# Engineering a nanobody against an ester cyclase

The target is an ester cyclase from Burkholderiaceae.

Target sequence: MEHLHEMPHSPQRRLIVDFYRAIAAHDIELLRTVVSRDWQYIPAISNDQFGPDQLIPAFKRLASGLRKMKIDLLDVLVSDDRVAVRASVSGTQIGPIIGVAATSKPIKFAVHAFHEVKNGKIMRTWHLEDWLSVLQQIGRTP

Starting nanobody, numbered sequentially along the chain: DVQLQASGGGSVQAGGSLRLSCVASQNIEYTLIAGWYRQVPGSQRERVALIFMGVIFRAGSVEGRFTISRDNAKNSIYLQMNNLKPEDSAVYYCRAALFGSYWGQGTQVTVSS

A model of the two together, with the target as the first chain:
Amino acid sequence: MEHLHEMPHSPQRRLIVDFYRAIAAHDIELLRTVVSRDWQYIPAISNDQFGPDQLIPAFKRLASGLRKMKIDLLDVLVSDDRVAVRASVSGTQIGPIIGVAATSKPIKFAVHAFHEVKNGKIMRTWHLEDWLSVLQQIGRTP
Amino acid sequence: DVQLQASGGGSVQAGGSLRLSCVASQNIEYTLIAGWYRQVPGSQRERVALIFMGVIFRAGSVEGRFTISRDNAKNSIYLQMNNLKPEDSAVYYCRAALFGSYWGQGTQVTVSS
Repeated sequence: MEHLHEMPHSPQRRLIVDFYRAIAAHDIELLRTVVSRDWQYIPAISNDQFGPDQLIPAFKRLASGLRKMKIDLLDVLVSDDRVAVRASVSGTQIGPIIGVAATSKPIKFAVHAFHEVKNGKIMRTWHLEDWLSVLQQIGRTP
Repeated sequence: DVQLQASGGGSVQAGGSLRLSCVASQNIEYTLIAGWYRQVPGSQRERVALIFMGVIFRAGSVEGRFTISRDNAKNSIYLQMNNLKPEDSAVYYCRAALFGSYWGQGTQVTVSS
């Protein structure tokens, strides 16, 4: 089950669930409705900030590279304007992932994120992916 | 530690070309962010051309003129700069990031009118 159980009525929780659902389903229209036009995506390793125009193609490429891509939300914790997420992403690598050509191997990796919500939209996302585990699963060591 | 060595800068007339090279001391094939930034004194470092999660970003001011490429066998990232303009004058820094974030030392590009 993509969700642990039926969720409480929290606008912030629903917004975040829709965000990850949109990514997994290649639903670009939904994705654009849940993020602010000023949305800033901040990879854990970088001070760079990416907006929707850079991130949406990147998510589309990722989703196209993982057959049967699934995002399981393991924890969604809401405090005021912040939402913390622990998730698991899985799929079969049928396209390039972080510079590695398709291996046809199944992969599963952890995602931890913090989201800032303002005016009913995701304004900022700090996102961490376990890329080391991905490399190990597809036979590449760093 | 990953060490990045940037080179290929120099002085050139407007309309000219330069090719910047960034050689890494270790394999950088598996990077989240790889590419080039530039900085003029007194300004913040700005993105010029990046590969982010397999998607190429180029600043609008260099669109059609600059091409980023990578040669994994040589642990290298390149920036081909064509039709250079005086406003392209800056120190150019390469970057590679996946588990850590590493910067080259910079290479000066000076474009004369």

All structures and binding effects described here are computed predictions that only experiments could confirm.

## Trial 1

With I33K + A97L + G100Y, the predicted effect is strongly negative. In the parent sequence, CDR1 residue I33 rests on target F50, while in CDR3, A97 only grazes target I45 and G100 has no stable partner. The variant cannot be placed reliably on the target. A new charge and two larger side chains may disturb the fit, but no single edit can be blamed.

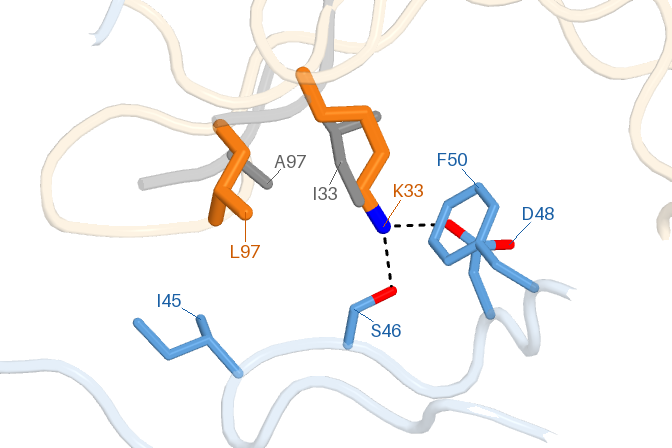
I33K and A97L near target I45, S46, D48 and F50, with old side chains gray, new ones orange and target residues blue. Here and below, any dashes link polar atoms that lie close in one sampled model; the text counts only contacts that most of the models share.

## Trial 2

Y30H + F52Y + F99T has an essentially neutral predicted effect, and the parent sequence stays. H30 keeps the tyrosine's packing against target V100, L135 and R140 but lacks its hydrogen bond to R140. In CDR2, Y52 trades target Y41 and A58 for P43. In CDR3, F99 covers target W131, L132, L135 and P142, whereas threonine reaches only L132. A new salt bridge from framework R47 to target D48 may help offset these losses.

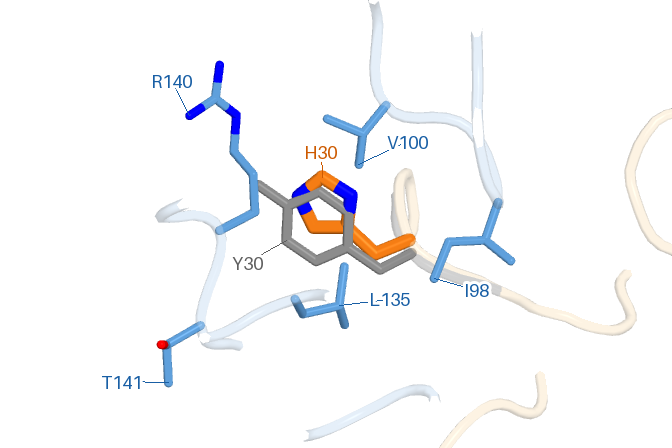
Y30H beside target I98, V100, L135 and R140.

## Trial 3

E29Q + F57I outperforms the parent sequence in silico and replaces it. CDR1 position 29 sheds its charge but still only skims target I98 and G99. In CDR2, I57 keeps the contact with target Q54 and adds F50, suggesting that a branched side chain fits well here. Binder M53 also reaches target L62, while Y30 loses its hydrogen bond to target R140. Either edit could account for the gain.

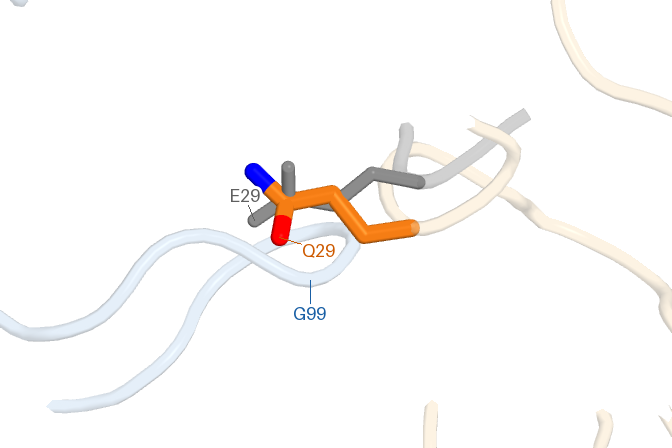
E29Q beside target G99.

## Trial 4

L32I + I33V + I57G performs about as well as the parent sequence in silico and is not kept. I32 extends from target I45 to I98 and W131, and V33 touches target S46 as well as F50. Glycine at 57 gives up the packing against target F50 and Q54, so gains in CDR1 may balance a loss in CDR2.

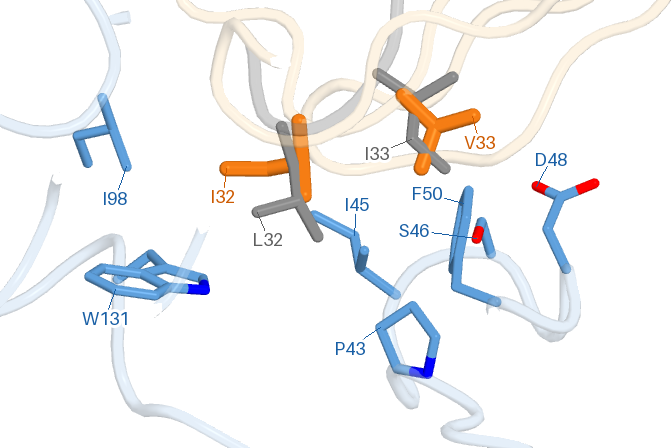
L32I and I33V among target I45, S46, F50, I98 and W131.

## Trial 5

T31L + F52V underperforms by a wide margin in silico. CDR1 position 31 hardly meets target I98 with either side chain. Binder F52, however, spans target F50, L55 and A58, and valine retains only F50. Binder F99 also loses target W131. Valine is probably too small for this hydrophobic patch, although its effect is not isolated.

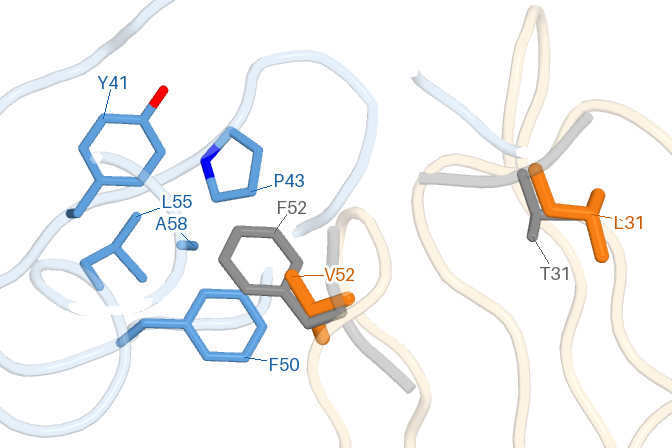
F52V and T31L, with target Y41, P43, F50, L55 and A58.

## Trial 6

The predicted effect of G54I + I57L is negative. In CDR2, isoleucine at 54 lies against target R61 and P96, where glycine only brushed R61, and L57 keeps target F50 and Q54. Elsewhere, binder V55 loses target P57 and binder A97 loses target I45. Replacing a flexible glycine may shift the loop, costing more than the added packing returns.

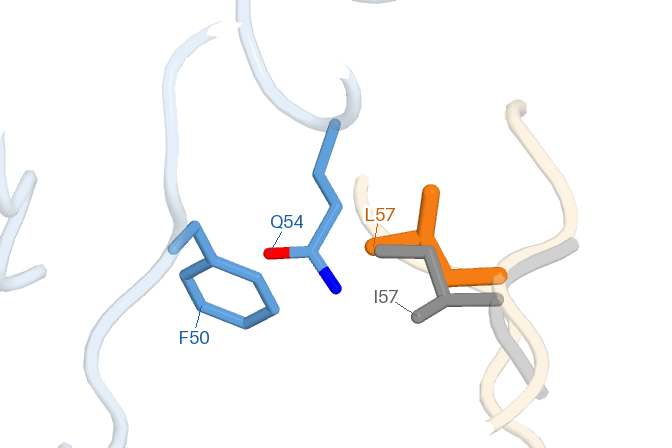
I57L beside target F50 and Q54.

## Trial 7

L50F + F52Y underperforms the parent sequence in silico. CDR2 position 50 meets target F50 with either side chain, and Y52 adds target P43. Binder I33, though, loses target F50, and binder M53 moves from target A58 to W131. The two enlarged side chains may crowd their neighbors. F52Y also appears in the neutral trial 2, which casts some suspicion on L50F.

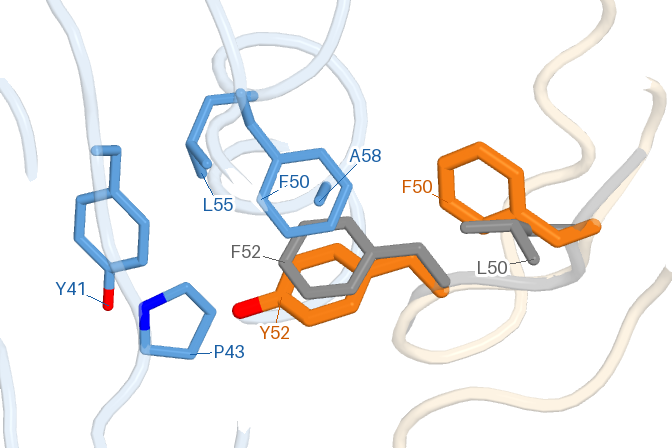
F52Y and L50F against target P43, F50, L55 and A58.

## Trial 8

For L32V + I33Q, the predicted effect is positive, and both edits enter the parent sequence. Q33 exchanges hydrophobic contact with target F50 for hydrogen bonds to target S46 and D48. V32 holds target I45 and adds W131, while R95 in CDR3 gains a hydrogen bond to the backbone of target S46. An amide plausibly suits this polar loop better than a hydrocarbon does, though valine may share the credit.

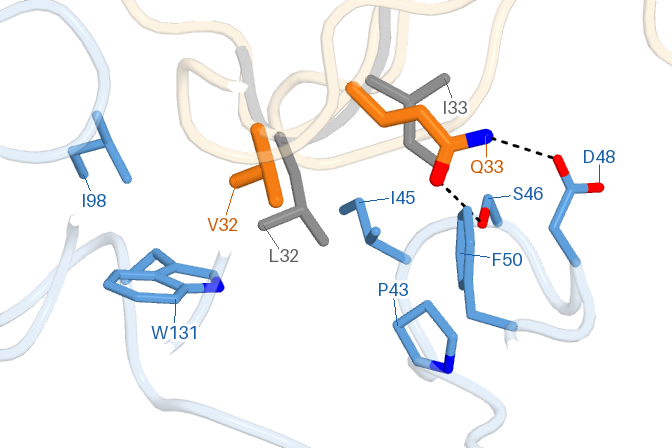
I33Q and L32V near target I45, S46, D48, F50 and W131.

## Trial 9

Y30H + F52W + M53L outperforms in silico and becomes the parent sequence. W52 keeps target P43, F50, L55 and A58, and its broader ring also reaches Y41 and Q54. H30 gives up target V100 but hydrogen-bonds to the backbone of target I98. L53 retains target W131 and swaps L62 for A58. Fuller coverage by tryptophan is a reasonable explanation, but all three edits may contribute.

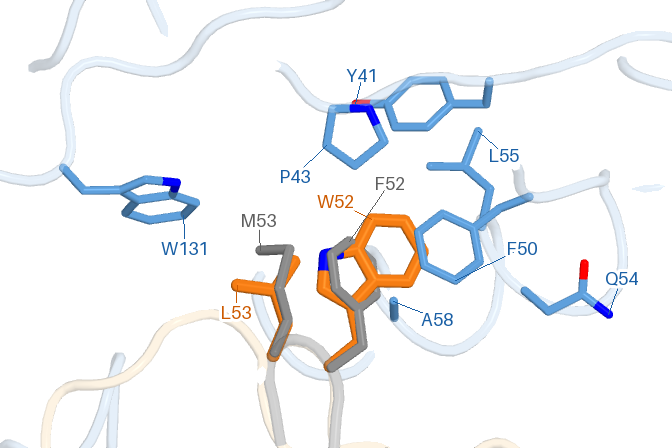
F52W and M53L against target Y41, P43, F50, Q54, L55, A58 and W131.

## Trial 10

Q29L + I57T underperforms severely in silico. In the parent sequence, Q29 sits at the fringe of target I98 and G99, and I57 leans on target F50 and Q54. The variant yields no dependable binding geometry, so contacts cannot explain the drop. Since glycine at 57 is tolerated in trial 4, lost packing there may not be the whole cause.

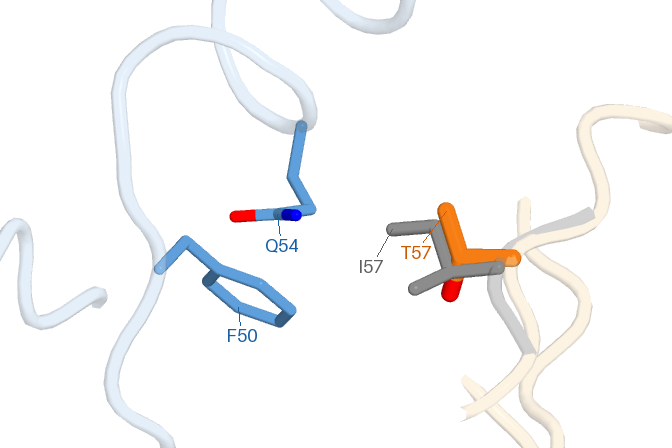
I57T beside target F50 and Q54, with the variant superimposed on the parent's pose.

## Trial 11

Q33L + W52F has a large negative predicted effect. Leucine cannot form glutamine's hydrogen bonds to target S46 and D48, and binder R95 loses its bond to the S46 backbone. The smaller ring at 52 no longer reaches target Y41 or Q54. The result supports the interpretations of trials 8 and 9 without separating the two positions.

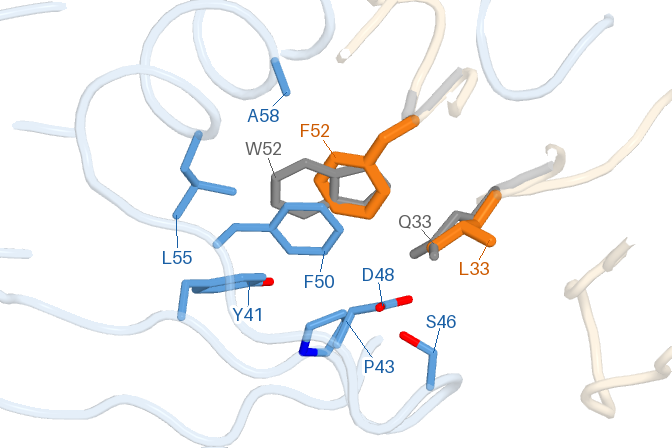
W52F and Q33L with target Y41, S46, D48, F50 and L55.

## Trial 12

In silico, V32L + L53F + F99L greatly underperforms the parent sequence. L32 adds target I98, but F53 loses target A58. L99 keeps only target L132, releasing W131, L135 and P142. Poorer coverage of this hydrophobic surface may be responsible, perhaps because the larger residues at 32 and 53 alter the fit around target W131.

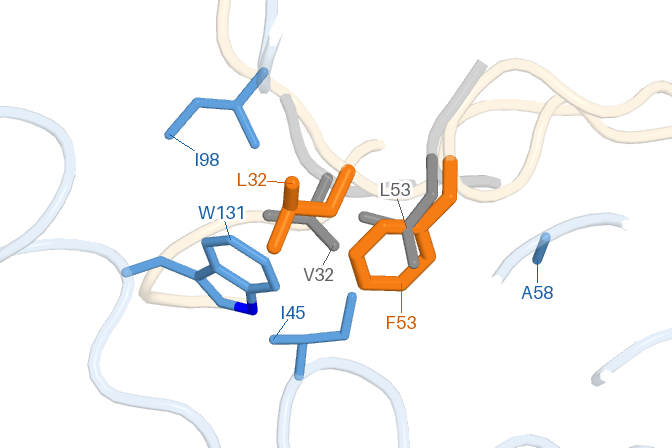
L53F and V32L near target I45, A58, I98 and W131.

## Trial 13

With L53Y + F99L, the predicted effect is roughly neutral, and neither edit is kept. Y53 preserves packing with target A58 and W131 and adds a hydrogen bond to W131. Here L99 holds target W131, L132 and P142, losing only L135. F99L alone therefore seems unlikely to explain trial 12, and its cost probably depends on the accompanying edits.

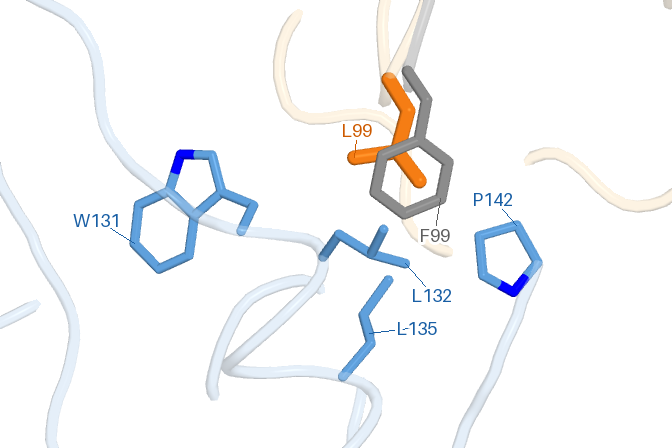
F99L against target W131, L132, L135 and P142.

## Trial 14

V55L + S101N comes out about level in silico, leaving the parent sequence unchanged. In CDR2, leucine at 55 keeps target P57 and A58 while exchanging R61 for Q54. In CDR3, N101 hydrogen-bonds to the backbone of target I45, which serine scarcely reached. The new bond may do little more than replace one made with water.

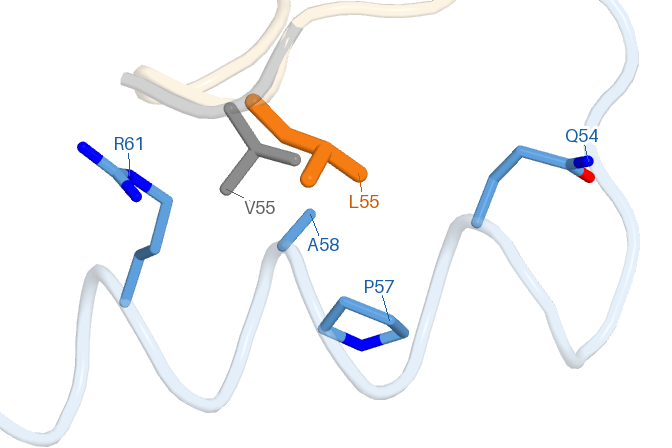
V55L along target Q54, P57, A58 and R61.

## Trial 15

The predicted effect of H30F + R95H is sharply negative. F30 gains target V100 but loses the hydrogen bond to the backbone of target I98. The shorter, mostly uncharged H95 loses arginine's salt bridge to target D48 and its bond to the S46 backbone. Binder Q33 also releases target D48, and F99 releases target W131. Disruption of the polar network is the likeliest cause, although H30F may contribute.

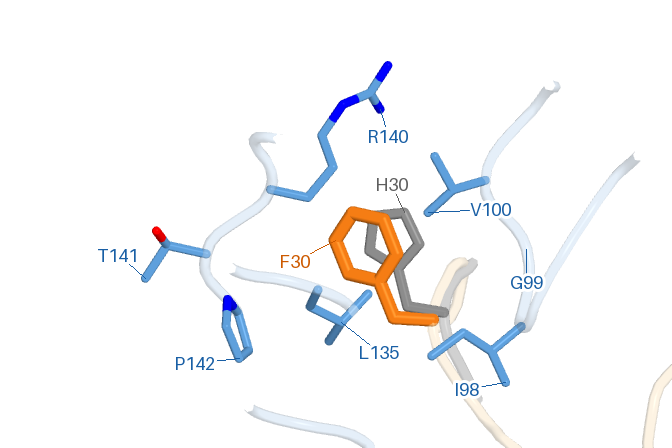
H30F among target I98, V100, L135 and R140.

## What the predictions favor

The best design is that of trial 9. It carries E29Q + Y30H + L32V + I33Q + F52W + M53L + F57I, far outperforms the starting nanobody in silico, and has a confidently predicted interface.

Final sequence: DVQLQASGGGSVQAGGSLRLSCVASQNIQHTVQAGWYRQVPGSQRERVALIWLGVIIRAGSVEGRFTISRDNAKNSIYLQMNNLKPEDSAVYYCRAALFGSYWGQGTQVTVSS

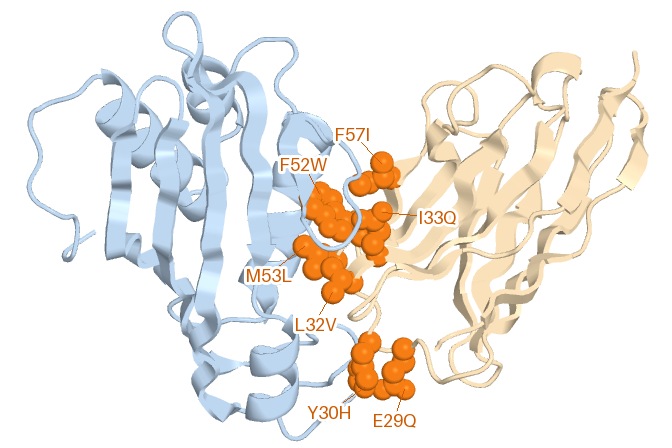
The final complex, with the target pale blue, the binder pale orange and side chains that differ from the start as orange spheres.

Because every trial combines edits, preferences at single positions are inferences. At the target's polar loop, the predictions favor hydrogen bonding and a positive charge: binder Q33 and R95 engage target S46 and D48, supported by framework Y37 and R47. On the patch around target F50, they favor a broad aromatic ring at binder position 52, with aliphatic L50 and I57 alongside. Around target W131, they favor hydrophobic cover from binder V32, L53 and F99, while H30 hydrogen-bonds to the nearby target backbone.

Positions 53, 55 and 99 tolerate some variation, depending on the other edits. The predictions argue against combinations that shrink the ring at 52, remove the polar contacts of Q33 or R95, or add bulk at binder positions 50 and 54. They also disfavor Q29L paired with I57T, and lysine at 33 paired with larger residues at 97 and 100.